The target is a Zn(2)-C6 fungal-type domain-containing protein from Agaricomycetes incertae sedis.

Target sequence: MLGYVGYDPRLEEVIVAHQGTDTSKLLPLLTDGDIILEPLNRKLFPGLDWRIAVHSGFAGTQARSAPGVLAAVQKAITKHKAKKVTVTGHSLGAAIGLLDAVFLPLHIPNITTRFVGYGLPRVGNQHFADHVDAAAALAVTHISNKKDVVPILPGRFLGFHHPSGEVHIDEPGAWLACPGQDNPSAKCTVGDVRNVFVGNGTDHDGPYDGIEMGCSS

Starting nanobody, numbered sequentially along the chain: QVQLQESGGGLVQAGGSLRLSCAASGRTSSIFIMGWFRQAPGTEREFVAAILWGFGETYYADSVKGRFTISIDKAKNTVYLQMNSLKPEDTAVYYCAAKDFRGRNFEFDYWGQGTQVTVSS

Computed backbone of the complex, before any changes:
Amino acid sequence: MLGYVGYDPRLEEVIVAHQGTDTSKLLPLLTDGDIILEPLNRKLFPGLDWRIAVHSGFAGTQARSAPGVLAAVQKAITKHKAKKVTVTGHSLGAAIGLLDAVFLPLHIPNITTRFVGYGLPRVGNQHFADHVDAAAALAVTHISNKKDVVPILPGRFLGFHHPSGEVHIDEPGAWLACPGQDNPSAKCTVGDVRNVFVGNGTDHDGPYDGIEMGCSS
Amino acid sequence: QVQLQESGGGLVQAGGSLRLSCAASGRTSSIFIMGWFRQAPGTEREFVAAILWGFGETYYADSVKGRFTISIDKAKNTVYLQMNSLKPEDTAVYYCAAKDFRGRNFEFDYWGQGTQVTVSS
Repeated sequence: MLGYVGYDPRLEEVIVAHQGTDTSKLLPLLTDGDIILEPLNRKLFPGLDWRIAVHSGFAGTQARSAPGVLAAVQKAITKHKAKKVTVTGHSLGAAIGLLDAVFLPLHIPNITTRFVGYGLPRVGNQHFADHVDAAAALAVTHISNKKDVVPILPGRFLGFHHPSGEVHIDEPGAWLACPGQDNPSAKCTVGDVRNVFVGNGTDHDGPYDGIEMGCSS
Repeated sequence: QVQLQESGGGLVQAGGSLRLSCAASGRTSSIFIMGWFRQAPGTEREFVAAILWGFGETYYADSVKGRFTISIDKAKNTVYLQMNSLKPEDTAVYYCAAKDFRGRNFEFDYWGQGTQVTVSS
């Protein structure tokens, strides 16, 4: 997973952006028989509730980049005297980004983190989602587009849950606030995409406010 | 390119059972959903069942719920349809289908040639 850490002087924030990824790398993680919730790494996520568990593939991927991301963010914060970090990503990058957004405040004191994810799959269990919602230093927005199937995977029957903060784009292109976790309204992803059969994987790439993510091919 | 080959069709008495198999070959790594459809003479092809490739989240048409079971053996790249309590109205050509993640909405991208199931009264 390729990432970028920089500073935006207009926002006065450090930006952590995870590049879009080929869905061929994401799809096996969401559909294979090895979908496993595993406890968080205690070195990367010190002091969190032991019942918190996340997708093992997402955890492993985040763990590989975590030291580099932390070092780059710490350097940028020190250089620019920043107190705010925005983490963004699409698809697998959104999943890794959410984990980074939880991870960074645990290692860098006195920062606030905003996460904006596009096409975010479910990352962890109920305890993870509740932790994200309760974390005072973290604000989460995750955008689900039309009939995209990725945001409804892995399924809730496997113990996976979204945090609050969903914004759903309907077929006309309106951006609708979806209060709570896994909102079942027909205007939100869970109700709009009742099962993967009625979903549309091409919506995963966008458009998001007129912009397509990833390569069209 | 994904190739699908059905087997297991045949003639069976009402109330009986039959198991269809569909072997997938080629570039199977992009397969997201496997499904079964059926078409009786003079009718449109209708959805029967679908399964996520890998894990067992399943979907069934109302007309077959409780009687048919879709399952997979990923090591053999094979999807199965176990059909129990068969009725004459289940008579049709049954098609195996596969959906690529980037396939168009409500469409399956690859289709088998079909296997005939005939349920006699």

All structures and outcomes here are predicted by a model, not measured.

The first variant, Y59W with F101S, is a poorer predicted binder than the starting design, which remains the current lead. The model cannot place it reliably. The binder's Tyr59 had rested against target Asn195, and its CDR3 Phe101 against target Thr23, Leu27, Val149, Val150, Gly201 and His204. Serine probably leaves that largely nonpolar patch uncovered, though the bulky tryptophan may also matter.

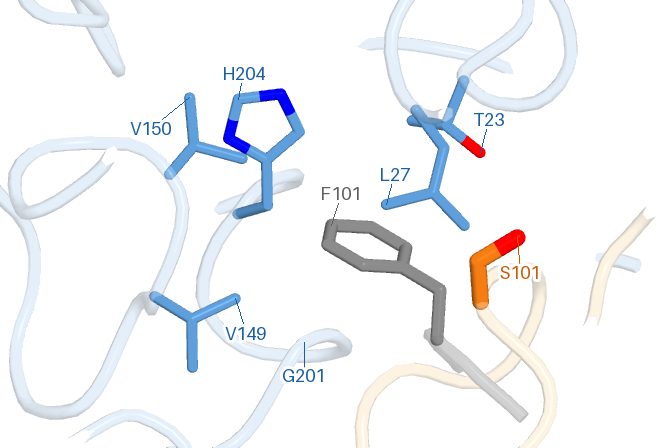
F101S laid onto the earlier pose, with the old side chain gray, the new one orange and target residues, including Leu27, Val149 and His204, blue. These views use one predicted model apiece and draw its polar contacts as dashes; the text counts only contacts that most of the models share.

Pairing S29F with Y59L ranks higher, and both swaps carry forward. Binder position 29 makes no steady contact before or after. In CDR2, position 59 trades target Asn195 for Phe197, a natural hydrophobic partner for leucine. That is a plausible source of the gain, although the swaps are not tested apart.

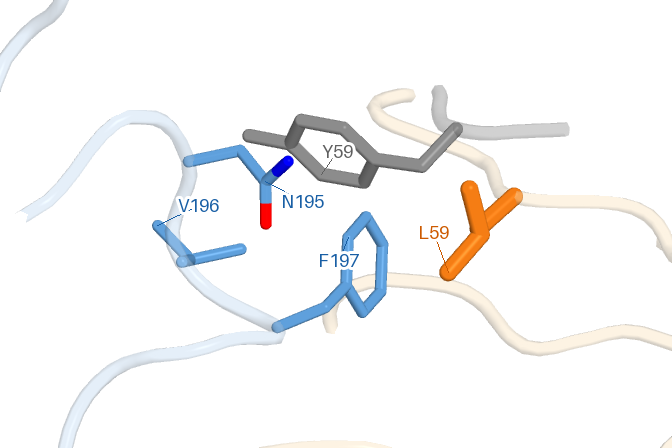
Y59L beside target Asn195, Val196 and Phe197.

F55L and F101L together are predicted to boost binding, giving a new lead. Binder Leu55 keeps the backbone hydrogen bond with target Thr31 and leans on that residue instead of Gly33 and Leu158. Binder Leu101 retains only target Leu27, and binder Phe32 and Arg102 also lose contacts, including the arginine's salt bridge to target Asp205. In return, binder Ile31 meets target Leu27 and Pro28, and the backbone of binder Ser30 bonds to target Thr31. The smaller side chains may let CDR1 settle closer.

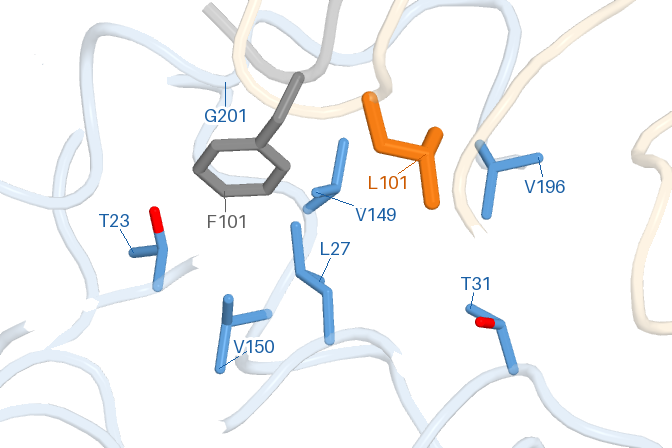
F101L among target Thr23, Leu27, Val149 and Val150.

With I31N, R104L and N105E, predicted affinity is far lower, and no dependable complex emerges. In the current lead, Ile31 covers target Leu27 and Pro28, while binder Arg104 and Asn105 touch target Asn200 and Val198, respectively. A polar amide seems ill suited to the leucine and proline, but the CDR3 shift toward negative charge could also contribute.

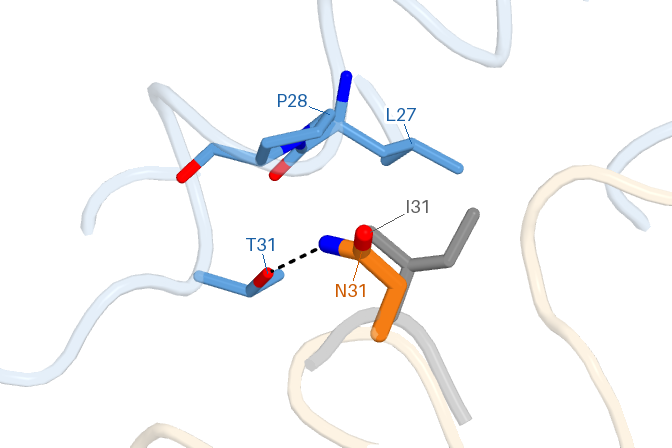
I31N near target Leu27, Pro28 and Thr31.

The variant carrying L52I, L55M and N105D ranks far lower. Binder Ile52 adds target Phe197 and binder Met55 adds target Leu153, yet CDR3 loosens: Asp105 only grazes the stretch around target Val198, and binder Leu101 leaves target Leu27. A carboxylate beside nonpolar side chains may cost more than the new CDR2 contacts return.

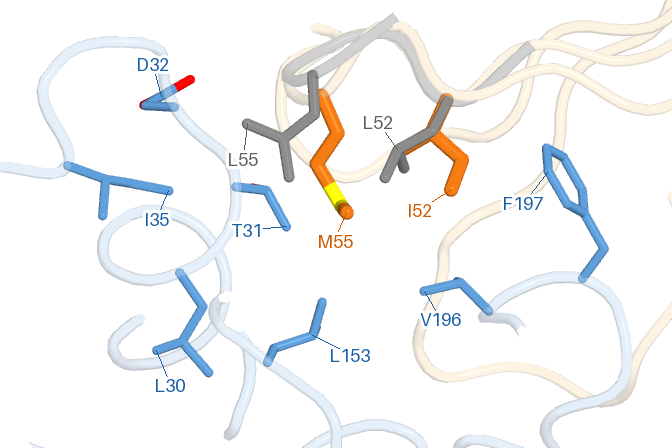
L55M and L52I with target Thr31, Leu153, Val196 and Phe197.

Combining S30K, E57F and G103H makes the nanobody much less likely to bind, by the model, and leaves its placement uncertain. All three original residues touch the target: Glu57 lies against target Phe197, while the backbones of binder Ser30 and Gly103 bond to target Thr31 and Gly201. Histidine may not fit where glycine approaches so closely, though its effect is not isolated.

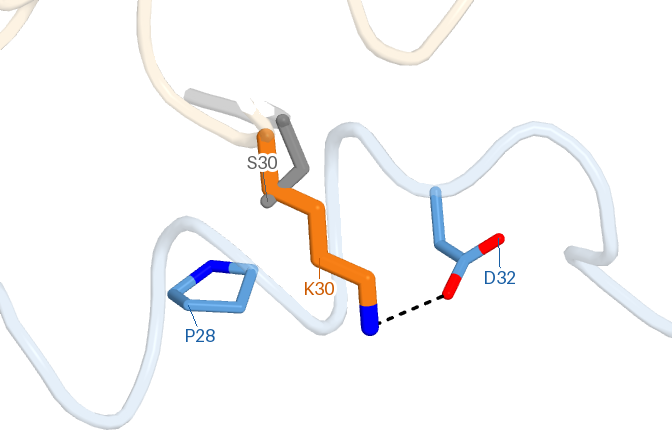
S30K beside target Pro28 and Asp32.

L55Y, L59Y and K99I yield a much poorer predicted binder, with no trustworthy pose to inspect. Restoring Tyr59 removes the leucine that met target Phe197, a possible cause. Binder Leu55 had contacted target Thr31, whereas binder Lys99 had no steady partner, so any effect there might come through the shape of CDR3.

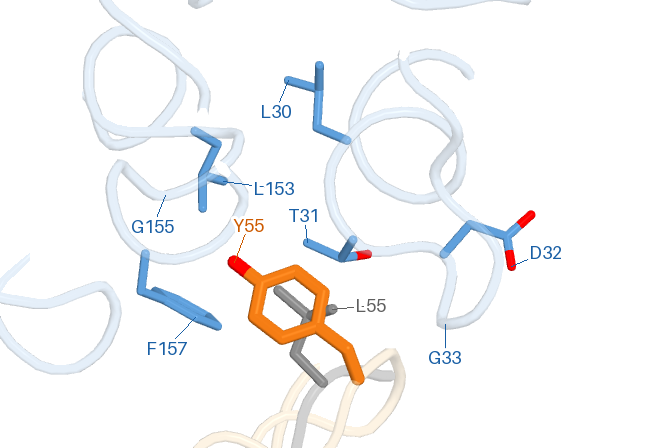
L55Y among target Thr31, Leu153, Gly155 and Phe157.

Predicted affinity is about unchanged by S30R, L55F and N105Q, so the current lead stays. Binder Arg30 forms a salt bridge with target Asp32, binder Phe55 reaches target Gly33, Ile35 and Leu158, and binder Gln105 bonds to the backbone of target Val198. Losses appear to offset these gains: positions 30 and 55 give up their backbone bonds to target Thr31, and binder Leu101 parts from target Leu27.

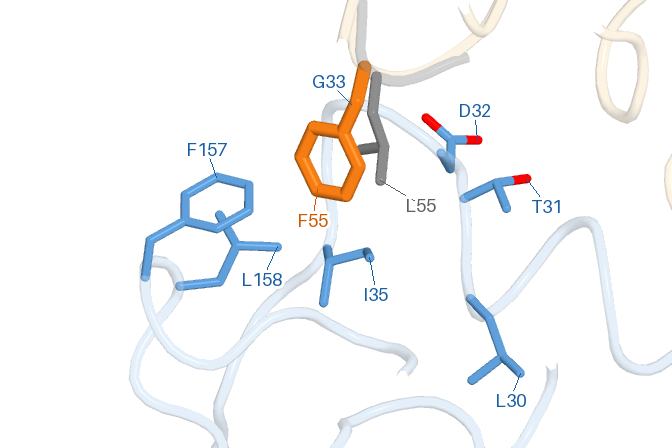
L55F with target Thr31, Gly33, Ile35 and Leu158.

Swapping in L52V and G103Y is predicted to diminish binding sharply. The model finds no convincing arrangement, so only the old contacts offer clues. Valine may be too short to reach target Val196 as leucine did, and tyrosine may disrupt the backbone bond between binder Gly103 and target Gly201.

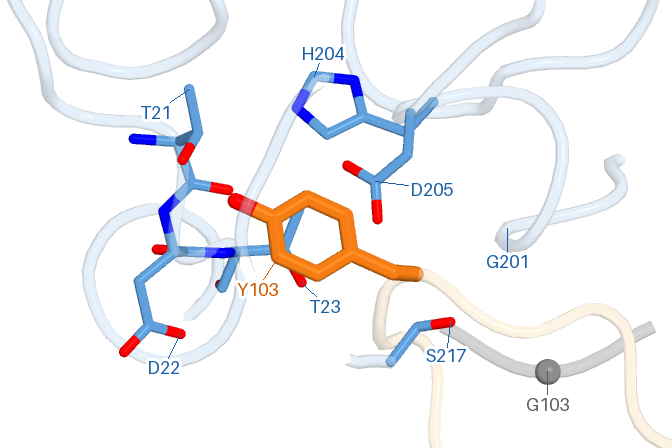
G103Y laid onto the earlier pose, near target Thr23, Gly201 and His204.

R104Q with N105W ranks lower. Binder Gln104 still touches target Asn200, and binder Trp105 keeps target Val198 while adding Phe197. These contacts do not explain the decline.

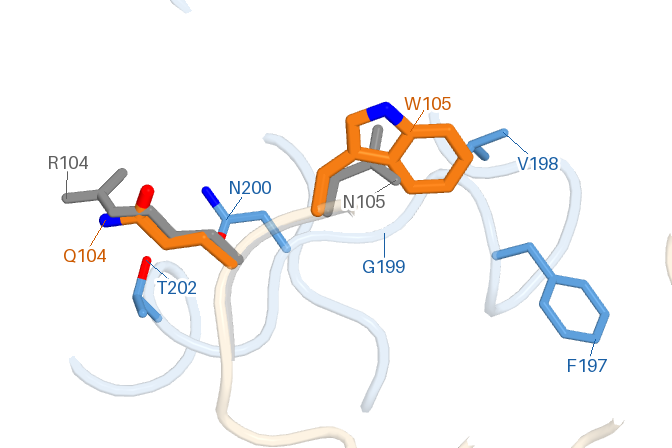
N105W and R104Q along target Phe197, Val198 and Asn200.

The pair I31V and L59V gives far lower predicted affinity. The partners are unchanged: target Leu27 and Pro28 for binder position 31, and target Phe197 for position 59. Each valine is a carbon smaller than the residue it replaces, so looser packing is possible, but the contacts alone do not account for so large a drop.

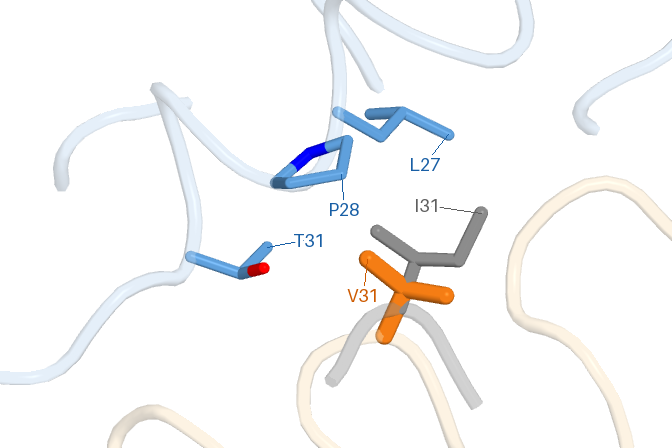
I31V beside target Leu27, Pro28 and Thr31.

A variant with I33N, L101V and N105T is far less likely to bind, by the model, which cannot settle on a pose. Asparagine replaces an isoleucine that lay against target Phe197, probably a poor exchange beside an aromatic ring. The other swaps put short, beta-branched side chains where the binder met target Leu27 and Val198, and may add to the loss.

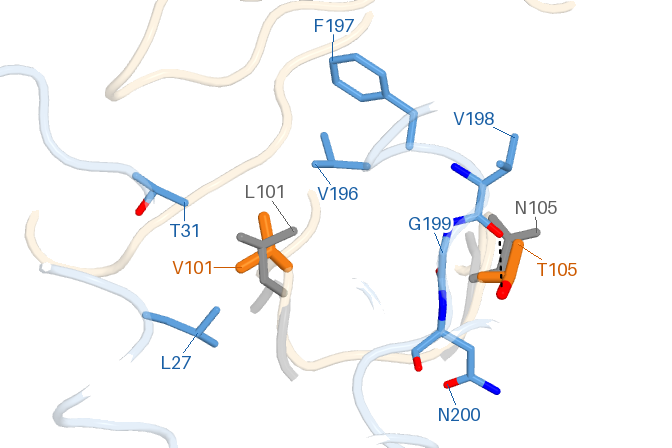
N105T and L101V with target Leu27, Val196 and Val198.

I33Y, L52R and F106D together rank far lower, again without a reliable structure. Binder Ile33 and Leu52 had covered target Phe197 and Val196, with binder Phe106 at the fringe of the same patch. Extra bulk and two charged groups plausibly conflict with this hydrophobic loop.

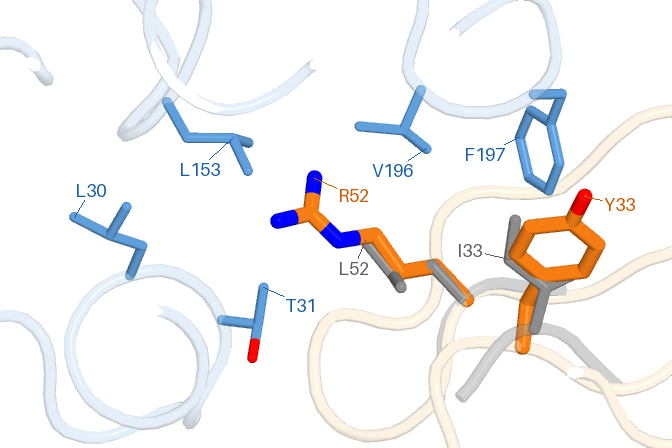
L52R and I33Y laid onto the earlier pose, near target Val196 and Phe197.

G103Y returns alongside F106L, and the result is a much poorer predicted binder. Binder Tyr103 loses glycine's backbone bond to target Gly201 and merely brushes Thr202, while binder Leu106 makes only marginal contact. The backbone bond from binder Arg102 to target Thr202 also goes, as does CDR3 packing against target Leu27 and Val198. Despite added contacts in the other loops, the pattern suggests that a large residue at 103 displaces CDR3.

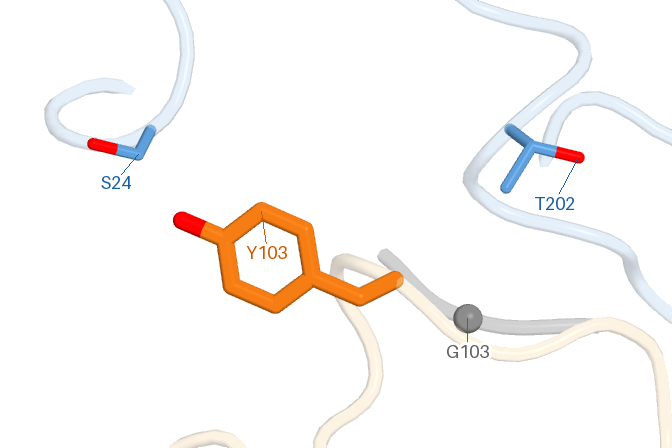
G103Y near target Ser24 and Thr202.

Predicted affinity is lower with L52W and L55H. Binder Trp52 spreads across target Thr31, Leu153 and Val196, but binder His55 moves to target Phe157 and loses the backbone bond with Thr31. Binder Ile33 and Leu101 gain target Val196, while CDR3 releases target Leu27 and Val198. The tryptophan may gain its surface by shifting its neighbours.

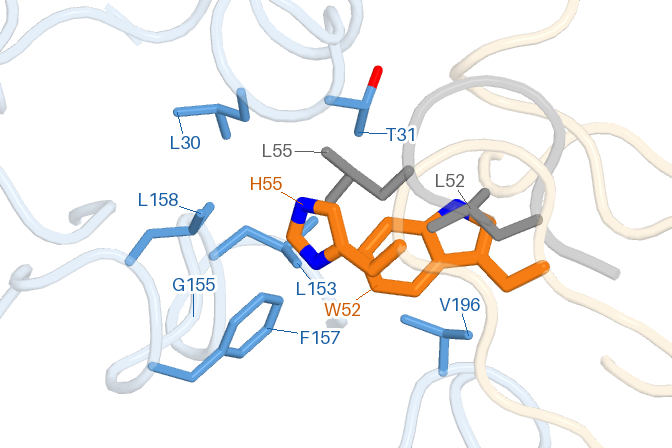
L55H and L52W among target Thr31, Leu153, Phe157 and Val196.

L55Y, R104Q and F108Y make a better predicted binder, which becomes the current lead. Binder Tyr55 preserves the backbone bond with target Thr31, lies against target Thr31, Ile35, Phe157 and Leu158, and hydrogen-bonds to the backbone of target Gly155. Binder Leu52 also gains target Thr31. Since binder Gln104 only skims the surface and Tyr108 has no steady contact, Tyr55 offers the likeliest explanation, though it is not isolated. The earlier drop with L55Y may therefore reflect its companion swaps.

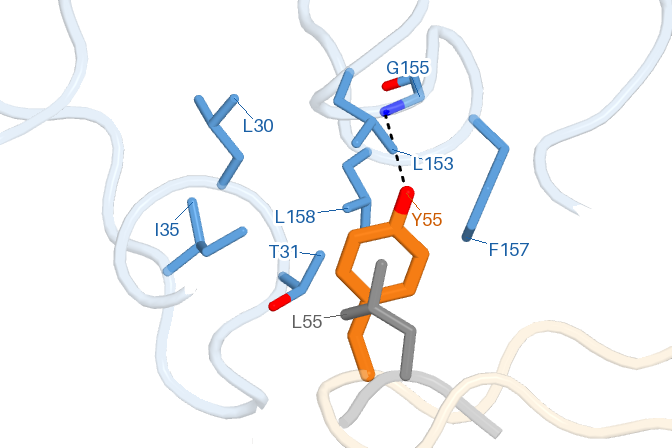
L55Y with target Thr31, Ile35, Gly155, Phe157 and Leu158.

Y55F with L59V is predicted to diminish binding greatly, and neither swap is kept. Binder Phe55 still touches target Thr31, Ile35 and Leu158, but loses Phe157 and the bonds to Gly155 and Thr31. Binder Leu52 also leaves target Thr31. The missing hydroxyl may matter, but so may binder Val59, which still meets target Phe197 yet has now accompanied two large drops.

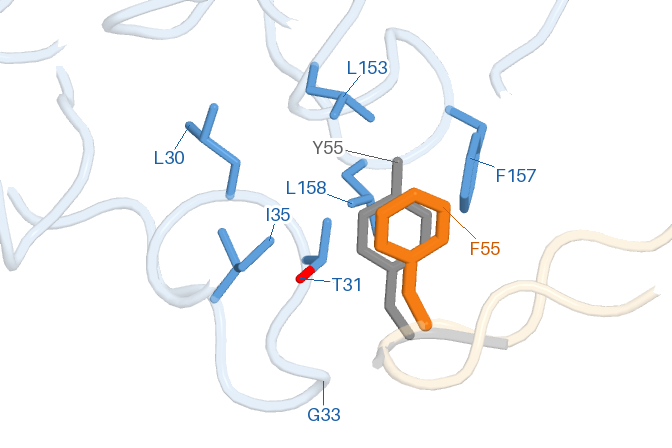
Y55F among target Thr31, Ile35, Phe157 and Leu158.

The best design overall is the lead formed by L55Y, R104Q and F108Y. It ranks far higher than the start, has a confidently modelled interface, and differs from the start by S29F, F55Y, Y59L, F101L, R104Q and F108Y.

Final sequence: QVQLQESGGGLVQAGGSLRLSCAASGRTFSIFIMGWFRQAPGTEREFVAAILWGYGETLYADSVKGRFTISIDKAKNTVYLQMNSLKPEDTAVYYCAAKDLRGQNFEYDYWGQGTQVTVSS

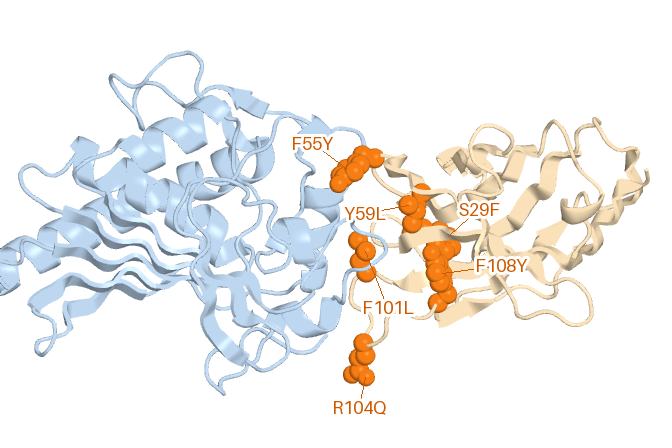
The whole final complex, with the target pale blue, the binder pale orange and side chains that differ from the start as orange spheres.

The predictions favor a binder that covers the target's Val196 and Phe197 with aliphatic side chains, here binder Ile33, Ala50, Leu52 and Leu59, with Glu57 alongside. Binder Ile31 and Leu101 do the same for the target helix around Leu27. At binder position 55 they favor tyrosine, whose ring can meet target Ile35, Phe157 and Leu158 while its hydroxyl reaches the target backbone at Gly155. They also favor preserving two backbone links, from binder position 55 to target Thr31 and from binder Gly103 to target Gly201.

Because every variant combines swaps, the cautions are inferences. The predictions argue against large residues at binder position 103, shortening to valine at 31, 52, 59 or 101, and replacing the hydrophobic contacts with polar or charged groups. Added contacts bring no predicted benefit in the variants that also lose a backbone link or pull binder Leu101 away from target Leu27.